Side-chain replacements in a nanobody against a bacterial SDR oxidoreductase

A phenylalanine in a loop of the target, a bacterial NAD(P)-dependent oxidoreductase of the SDR family, was the most distinctive residue of this site. In the starting model, the framework and all three CDR loops of a 122-residue nanobody gathered around its ring. Every structure and every verdict on binding below came from computation, and none from measurement.

Target sequence: MKTFLSIGTGPGIGLATAKRFAHEGFHVIISGRNKEKQEAMREELAKDGFSVEAIILDASNLEAVRSTILEMSTQHEGVDVLHYNAAAMHQASIGSQNMDTFLPDLATNVGGALVAIQTLEPIMTKQGAGSILLTGGLFATDPNPEYLSLSIGKAAIRNLAYGLFKPFKQKNIHVATVTVAAFVEANSAASKNIADAFWGLHTSDPKEWEAEITYSEN

Starting nanobody: QVQLVESGGGSVQPGGSLRLSCVVSGYLPGNYIVGWFRQVPGKGLEWVSGILLSSGTTYYADSVKGRFTISQDNAKNTVYLQMNSLKPEDTAMYYCAAVLPGYYSKDYASYWGKGTQVTVSS

In silico complex, binder last:
């Protein structure tokens, strides 16, 4: 049974993507900061007969990201797919940015993704295959001045995908982002279509691999 | 300061039509989705429709698809919701809101209007 790990599993894109991989027979590991929310989503997936577990993980805690990936890899004999979906944001003008939240936001939006990829690289290289799938966003190329920690984060996610695409492809690891430029509601057609896009990136022929696809469908 | 001001609510019979307007004042970046939530009595907020200002791409909840049309007039800084074939279950307070692409939740709405009442009854 292949293993799918979601870091930052929310009720929209995160849960839809986890459910899509569960339908394909993956053991699904969901994660987030809130125990009650993660357990509720685990129970929803378990009702459909899927193999699922939930863990508490704060993606801004970089040591916890590393140790969690190592533990999950040991328990499940590797990790076949990472979905990095964690994001933090605070609405503020440039003049009102809160120094107590801005760096922690970047730890979630950038640092956690980098550490997750860094930790998985030797694991997936030994496996001979892997997929590292990053939830991107419109703000990567069209930033919002009221959401700079998120905008910088999405730009960094896009940079990770493009910067690592070729060297990771040489190791048979697909690093890619889905840039979301659309309204996405929980349990909506959009959330399911984005989940299908991540599945498509995982299953695509290596000669057709891309670093980025954009979802903008209504 | 960004402000969203709704108008166009009222009472109609089933099968009737109304057009809601949301006038946007102040600078609102084009990468917001502007649209409508509704509050049905005794229920939570429900997303209705939105438009991504920069592209004009439109989004609809399944319950209104085919009956409601969202549009924008950039010269007037206004978003319109044309509501046709209205049903009693469309009765609600309708709020204009500005939300972020890829994030659905009232907690991520950056700006809210005060609402306009729509009542559909015999």

Residues are numbered sequentially along each chain, not by an antibody scheme. The phenylalanine was the target's Phe183. Nearby, the nanobody's CDR1 lay along the target loop from Asp142 to Glu146, CDR2 reached the target's C-terminus, and CDR3 spread across target Met89, Phe139 and Tyr147. All replacements were in the nanobody, and each mutant was compared with the parent sequence, meaning the best design up to that point.

1. Y108D, in CDR3, ranked lower than the parent sequence and was dropped. Tyr108 had rested against the target's Met89, whereas aspartate only grazed it. A short, charged side chain is a poor partner for methionine, which probably explained part of the loss. Packing of binder Tyr32 on target Asn144, and of binder Tyr59 on target Asn218, also disappeared.

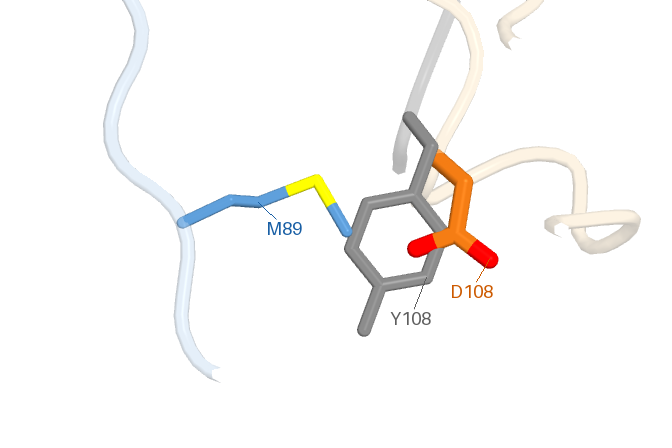
Y108D beside Met89, with the old side chain gray, the new one orange and target residues blue, as in all the close-ups. Dashes in these pictures mark polar contacts in a single prediction; the description keeps to bonds found in a majority of the models.

2. P29Q, in CDR1, was predicted to be helpful and entered the parent sequence. Proline had touched only the target's Pro145, while glutamine kept that contact and reached Asn144 too. Binder Tyr32 also gained packing against target Tyr147. The longer, more flexible residue may have let CDR1 settle more fully along this polar loop.

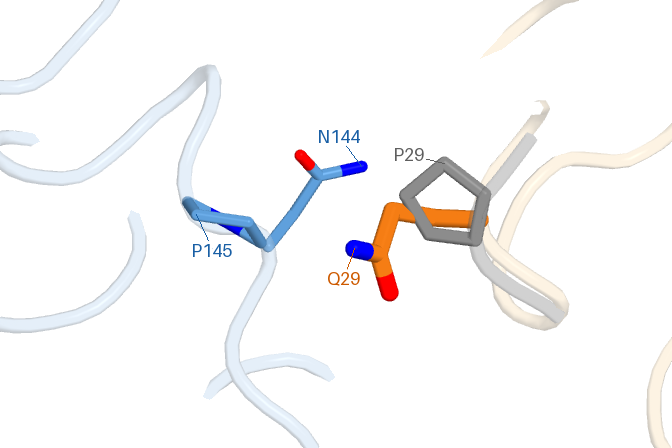
P29Q with target Asn144 and Pro145.

3. Y59V, in CDR2, was expected to reduce affinity, so tyrosine stayed. It had hydrogen-bonded to the backbone of target Ala181 and packed against Ala182, Phe183, Glu217 and Asn218. Valine retained only Glu217, which binder Thr57 now touched as well. A small branched side chain apparently could not bridge the Phe183 loop and the target's C-terminus as a ring could.

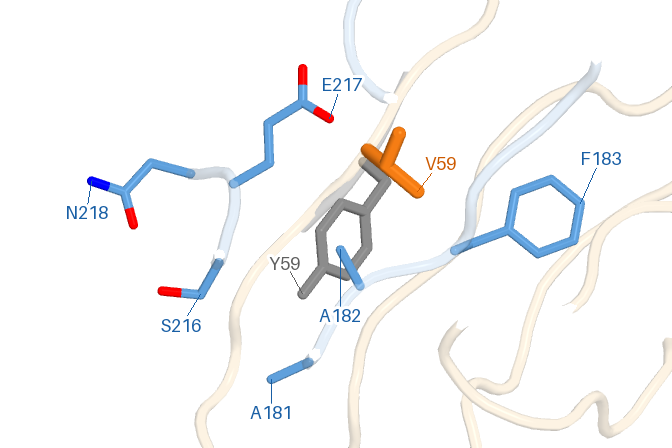
Y59V with target Ala181 to Phe183 and Ser216 to Asn218.

4. N31Y/T57V/Y103F, with one replacement in each CDR, was strongly disfavored by the calculation and was discarded. No reliable complex emerged, so only the old contacts could be read. Asn31 had hydrogen-bonded to target Asn144 and the backbone of Asp142 and Pro143, Thr57 had merely brushed Ser216, and Tyr103 had hydrogen-bonded to Lys154. Forcing a ring into the polar niche of Asn31 was a plausible cause, although no replacement was tested alone.

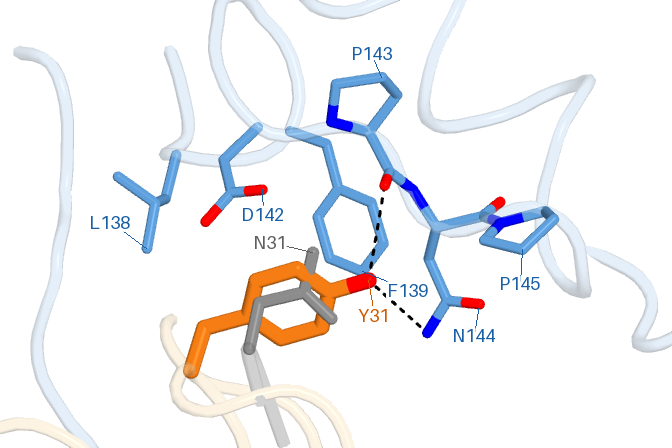
N31Y with target Leu138, Phe139 and Asp142 to Pro145.

5. I33V/Y104W ranked far lower, and neither replacement was kept. Ile33 in CDR1 had packed on the target's Phe183, while Tyr104 in CDR3 had lain along Phe183, Val184 and Glu185, with a backbone hydrogen bond to Val184. One side chain shrank and the other grew beside the same loop, but the model could not place the mutant with confidence, and the cause remained open.

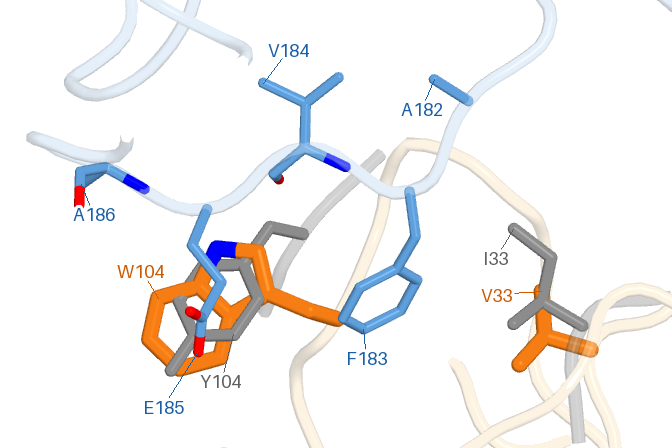
Y104W and I33V with target Ala182 to Ala186.

6. I33F/S110T underperformed in silico and was set aside. Phe33 added target Ala182 to its contact with Phe183. Thr110, in CDR3, preserved serine's hydrogen bond to target Tyr147 and packed against that residue and Gln91. Only the contact of framework Trp47 with target Glu185 was lost, so the contacts did not readily explain the result.

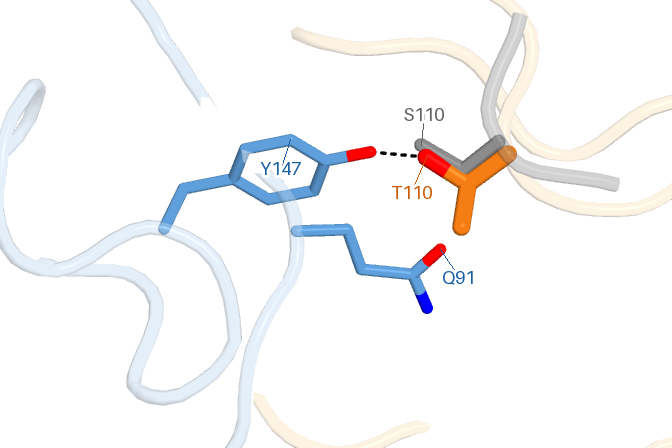
S110T with target Gln91 and Tyr147.

7. V99T/L100I/G102P, all in CDR3, was predicted to be harmful and went no further. Polar Thr99 scarcely reached the target's Phe183, on which valine had packed, while Ile100 kept leucine's partners, Phe139 and Tyr147. Proline has no amide hydrogen and stiffens the chain, and the backbone hydrogen bond at 102 moved from target Ala182 to Val184. Binder Asn31 also lost its bonds to target Pro143 and Asn144, and binder Leu52 left target Leu138, suggesting a broader shift that could not be traced to one replacement.

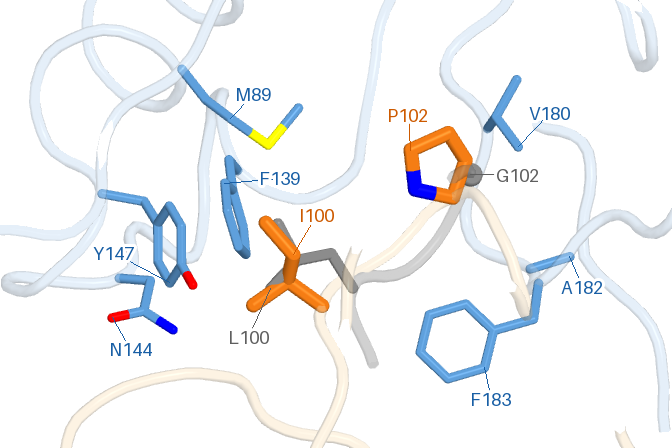
L100I and G102P with target Met89, Phe139, Asn144, Tyr147, Val180, Ala182 and Phe183.

8. Y104D was expected to enhance affinity and became the parent sequence. Aspartate gave up tyrosine's contacts along target Phe183 to Glu185 and instead hydrogen-bonded to the backbone of Gly12, at the start of a target helix. Exposed backbone amides at a helix start suit a carboxylate. That match may have outweighed the lost packing, which included binder Trp47 on target Glu185 and binder Tyr103 on target Ala87.

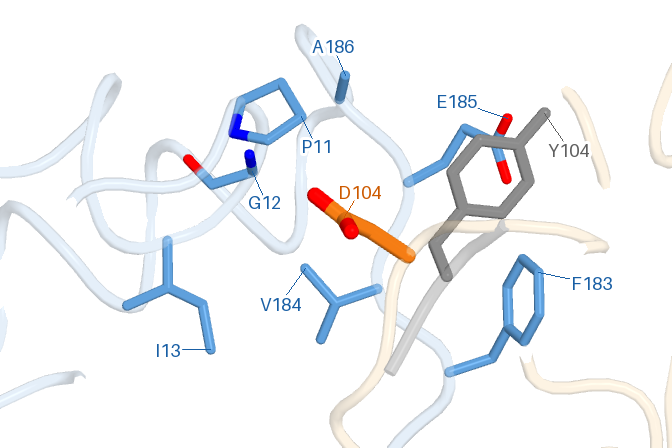
Y104D with target Pro11 to Ile13 and Phe183 to Ala186.

9. G30A/Y59F/Y103F outperformed the parent sequence in silico, and all three replacements were carried forward. Position 30 in CDR1 had no lasting target contact before or after. Phe59 lost the hydrogen bond to target Ala181 and the contact with Glu217, but still packed on Ala182, Phe183 and Asn218. Phe103 added target Ala87 to Met89 and Leu150, a nonpolar patch. Both hydroxyls seemed dispensable, though the gain belonged to the combination.

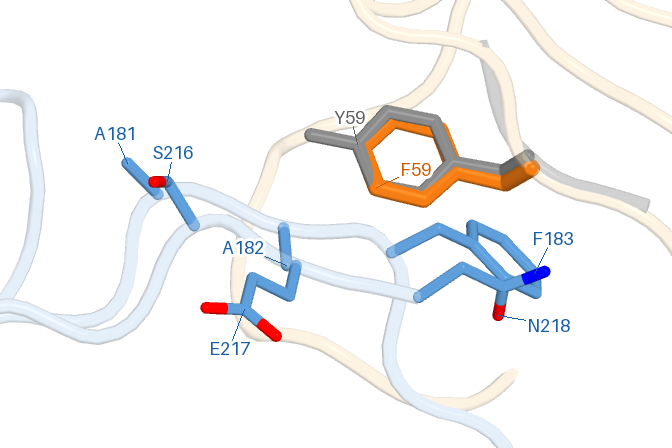
Y59F with target Ala181 to Phe183 and Ser216 to Asn218.

10. L100I was predicted to be harmless but no improvement, so leucine remained. Isoleucine kept the target's Phe139 and Tyr147 and also touched Met89, while a backbone hydrogen bond to target Asn218 passed from binder Tyr60 to Thr58. The two aliphatic isomers appeared to fill the space between the aromatic rings about equally well.

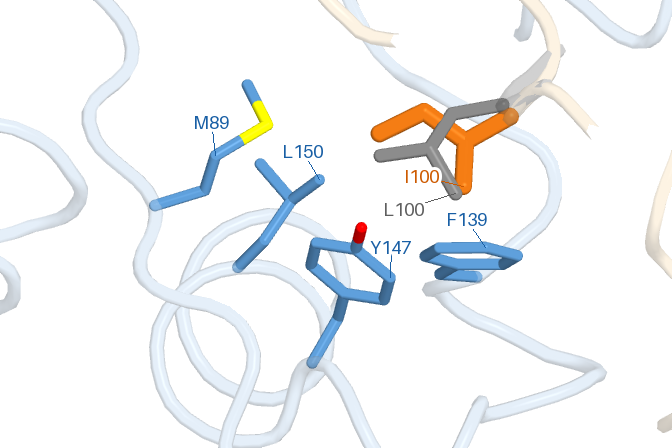
L100I with target Met89, Phe139, Tyr147 and Leu150.

11. L100F was expected to reduce affinity sharply and was rejected. The ring retained target Phe139 and Tyr147 and added Met89 and Leu150, but the neighboring binder Pro101 moved off Phe139 toward Leu138 and Ala182. The bond to target Asn218 again switched to Thr58. Since isoleucine had been tolerated, the likeliest reading was that phenylalanine crowded the pocket and displaced CDR3 despite touching more of the target.

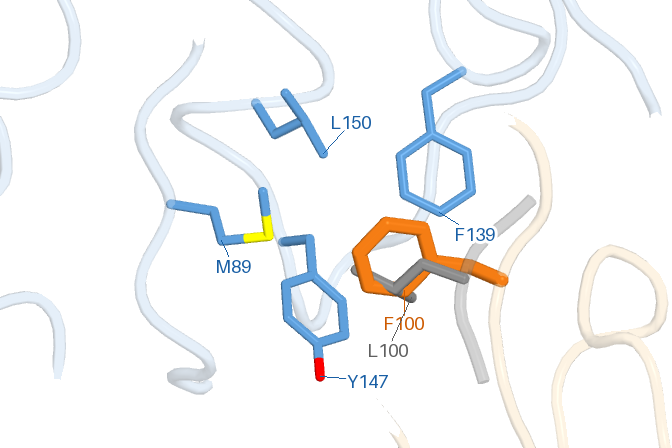
L100F with target Met89, Phe139, Tyr147 and Leu150.

12. L100T/G102D/D104L ranked much lower and left the parent sequence unchanged. Thr100 still met target Phe139 and Tyr147, though with a more polar side chain. Asp102 lay against target Gly137 and lacked glycine's backbone bond to Ala182. Leu104 packed on target Phe183 and Val184, whereas Asp104 had been only loosely engaged in this parent. Binder contacts with target Asn218 were lost too. Burying a charge at 102 may have been costly, but the effects could not be separated.

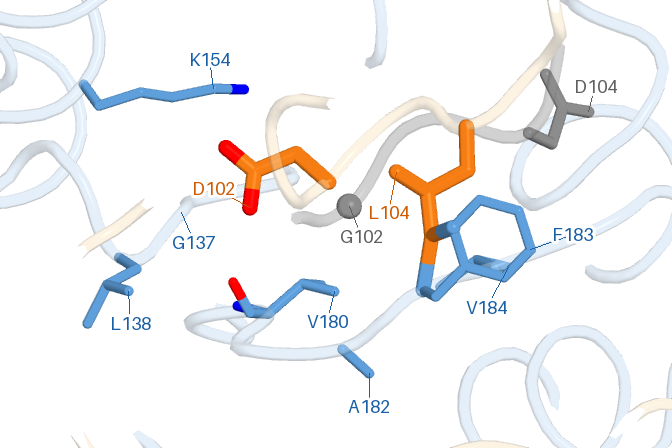
G102D and D104L with target Gly137, Leu138, Lys154, Val180 and Ala182 to Val184.

13. F59Y/D104Y, which restored two starting residues, ranked about level with the parent sequence and was not adopted. Tyr59 kept the ring's packing and hydrogen-bonded to the backbone of target Ser216. Tyr104 packed against target Pro11, Glu185 and Ala186, which aspartate had only skimmed, and binder Ser105 bonded to Glu185. Either the replacements offset each other, or aspartate offered little advantage while loosely seated.

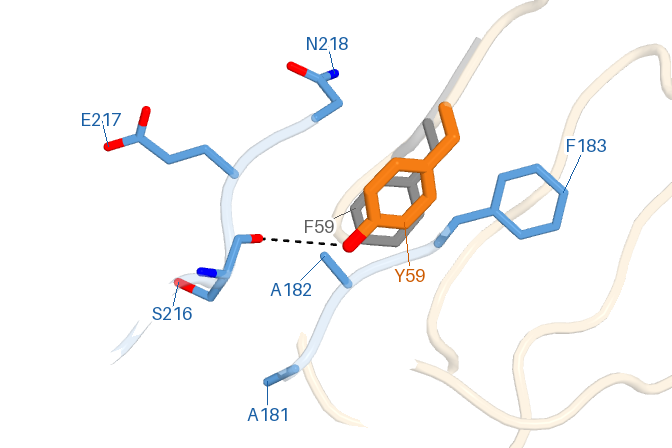
F59Y with target Ala181 to Phe183 and Ser216 to Asn218.

14. F103V/S110A was favored by the calculation and became the parent sequence. Val103 kept only target Met89, releasing Ala87 and Leu150, and Ala110 still packed on Tyr147 without serine's hydrogen bond. Binder Phe59 traded target Phe183 and Asn218 for Glu217, and framework Trp47 gained a backbone bond to target Glu185. Asp104 now sat firmly against the target's glycine-rich turn from Gly10 to Gly14. The smaller side chains together may have allowed CDR3 to reseat.

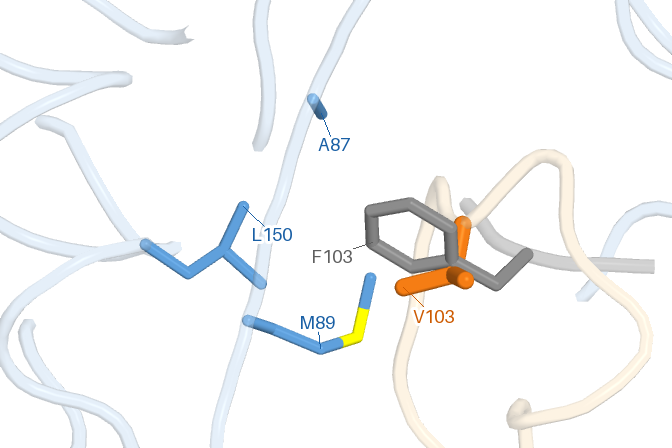
F103V with target Ala87, Met89 and Leu150.

15. With V99I the ranking hardly moved, and valine was retained. Both side chains packed against the target's Phe183, and nothing else changed. The position seemed to have room for an extra carbon without profiting from it.

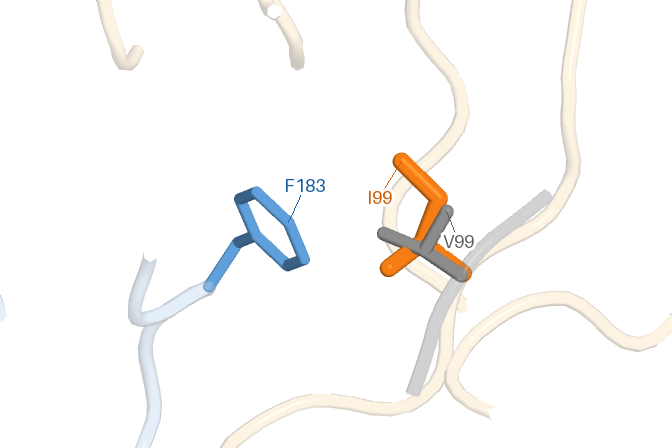
V99I with target Phe183.

16. D104W underperformed in silico, so aspartate stayed. It had hydrogen-bonded to target Asn85 and the backbone of Gly10, Gly12, Ile13 and Gly14. Tryptophan instead lay against target Pro11 and Glu185. Binder Tyr108 moved from target Phe183 to Met89, Phe59 regained Phe183, and Trp47 lost its bond to Glu185. Ring packing apparently could not compensate for the loss of a well-seated carboxylate.

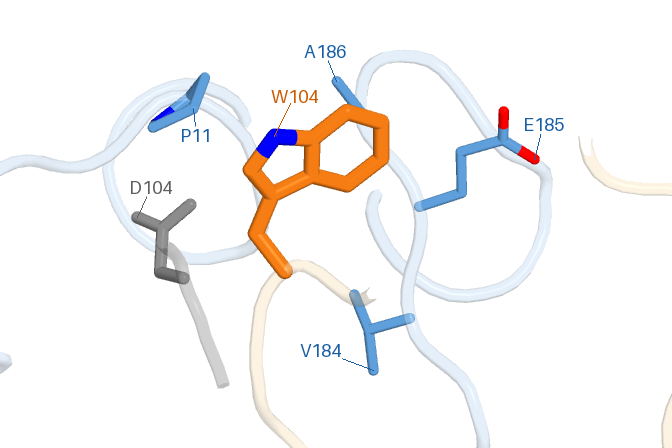
D104W, with the old binder laid onto the new pose, beside target Pro11 and Val184 to Ala186.

17. N31K/Y32H, in CDR1, was predicted to be very harmful and was not kept. Asn31 had hydrogen-bonded to target Asp142, Pro143 and Asn144, while Tyr32 had bonded to Glu146 and packed on Asn144 and Tyr147. The mutant yielded no trustworthy pose. Lysine might seem suited to an acidic loop, but it cannot both donate and accept hydrogen bonds as asparagine does, and histidine has less reach than tyrosine. Either could have contributed.

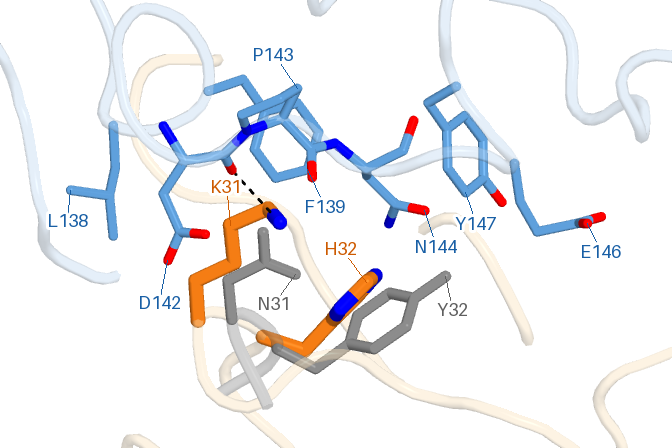
N31K and Y32H with target Leu138, Phe139, Asp142 to Asn144, Glu146 and Tyr147.

The best design was mutant 14, which carried P29Q/G30A/Y59F/Y103V/Y104D/S110A relative to the start. It ranked far higher than the starting nanobody, and its interface was predicted with confidence.

Final nanobody: QVQLVESGGGSVQPGGSLRLSCVVSGYLQANYIVGWFRQVPGKGLEWVSGILLSSGTTFYADSVKGRFTISQDNAKNTVYLQMNSLKPEDTAMYYCAAVLPGVDSKDYAAYWGKGTQVTVSS

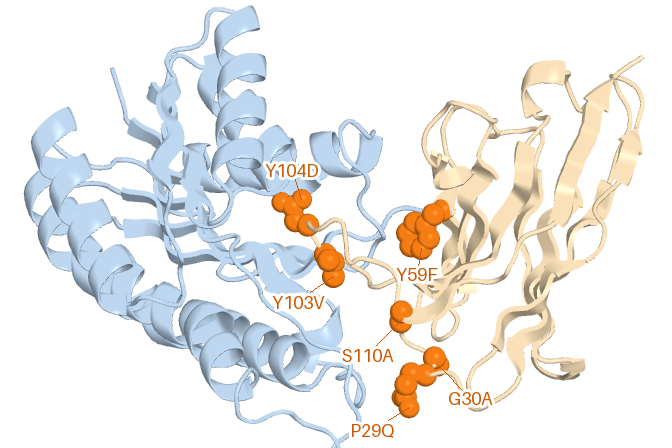
The whole final complex, with the target pale blue, the binder pale orange and side chains that differ from the start as orange spheres.

For this target, the predictions favored a nonpolar collar around Phe183, supplied by binder Ile33, Phe37, Trp47, Val99 and Tyr108, with an aromatic ring nearby at 59. They favored leucine or isoleucine at binder position 100, between target Phe139 and Tyr147, followed by Pro101 and a Gly102 whose backbone bonded to target Ala182. The polar parts of the site were best served by Gln29, Asn31 and Tyr32 along target Asp142 to Glu146, and by Asp104 at the glycine-rich turn, in company with the compact Val103 and Ala110.

The calculation disfavored phenylalanine at 100, tryptophan at 104, valine at 59 and aspartate at 108. Mutants that altered Asn31, Ile33 or Gly102 also ranked lower, although each carried other replacements. Throughout, predicted binding appeared to depend more on the size and chemical fit of a side chain than on how much of the target it touched.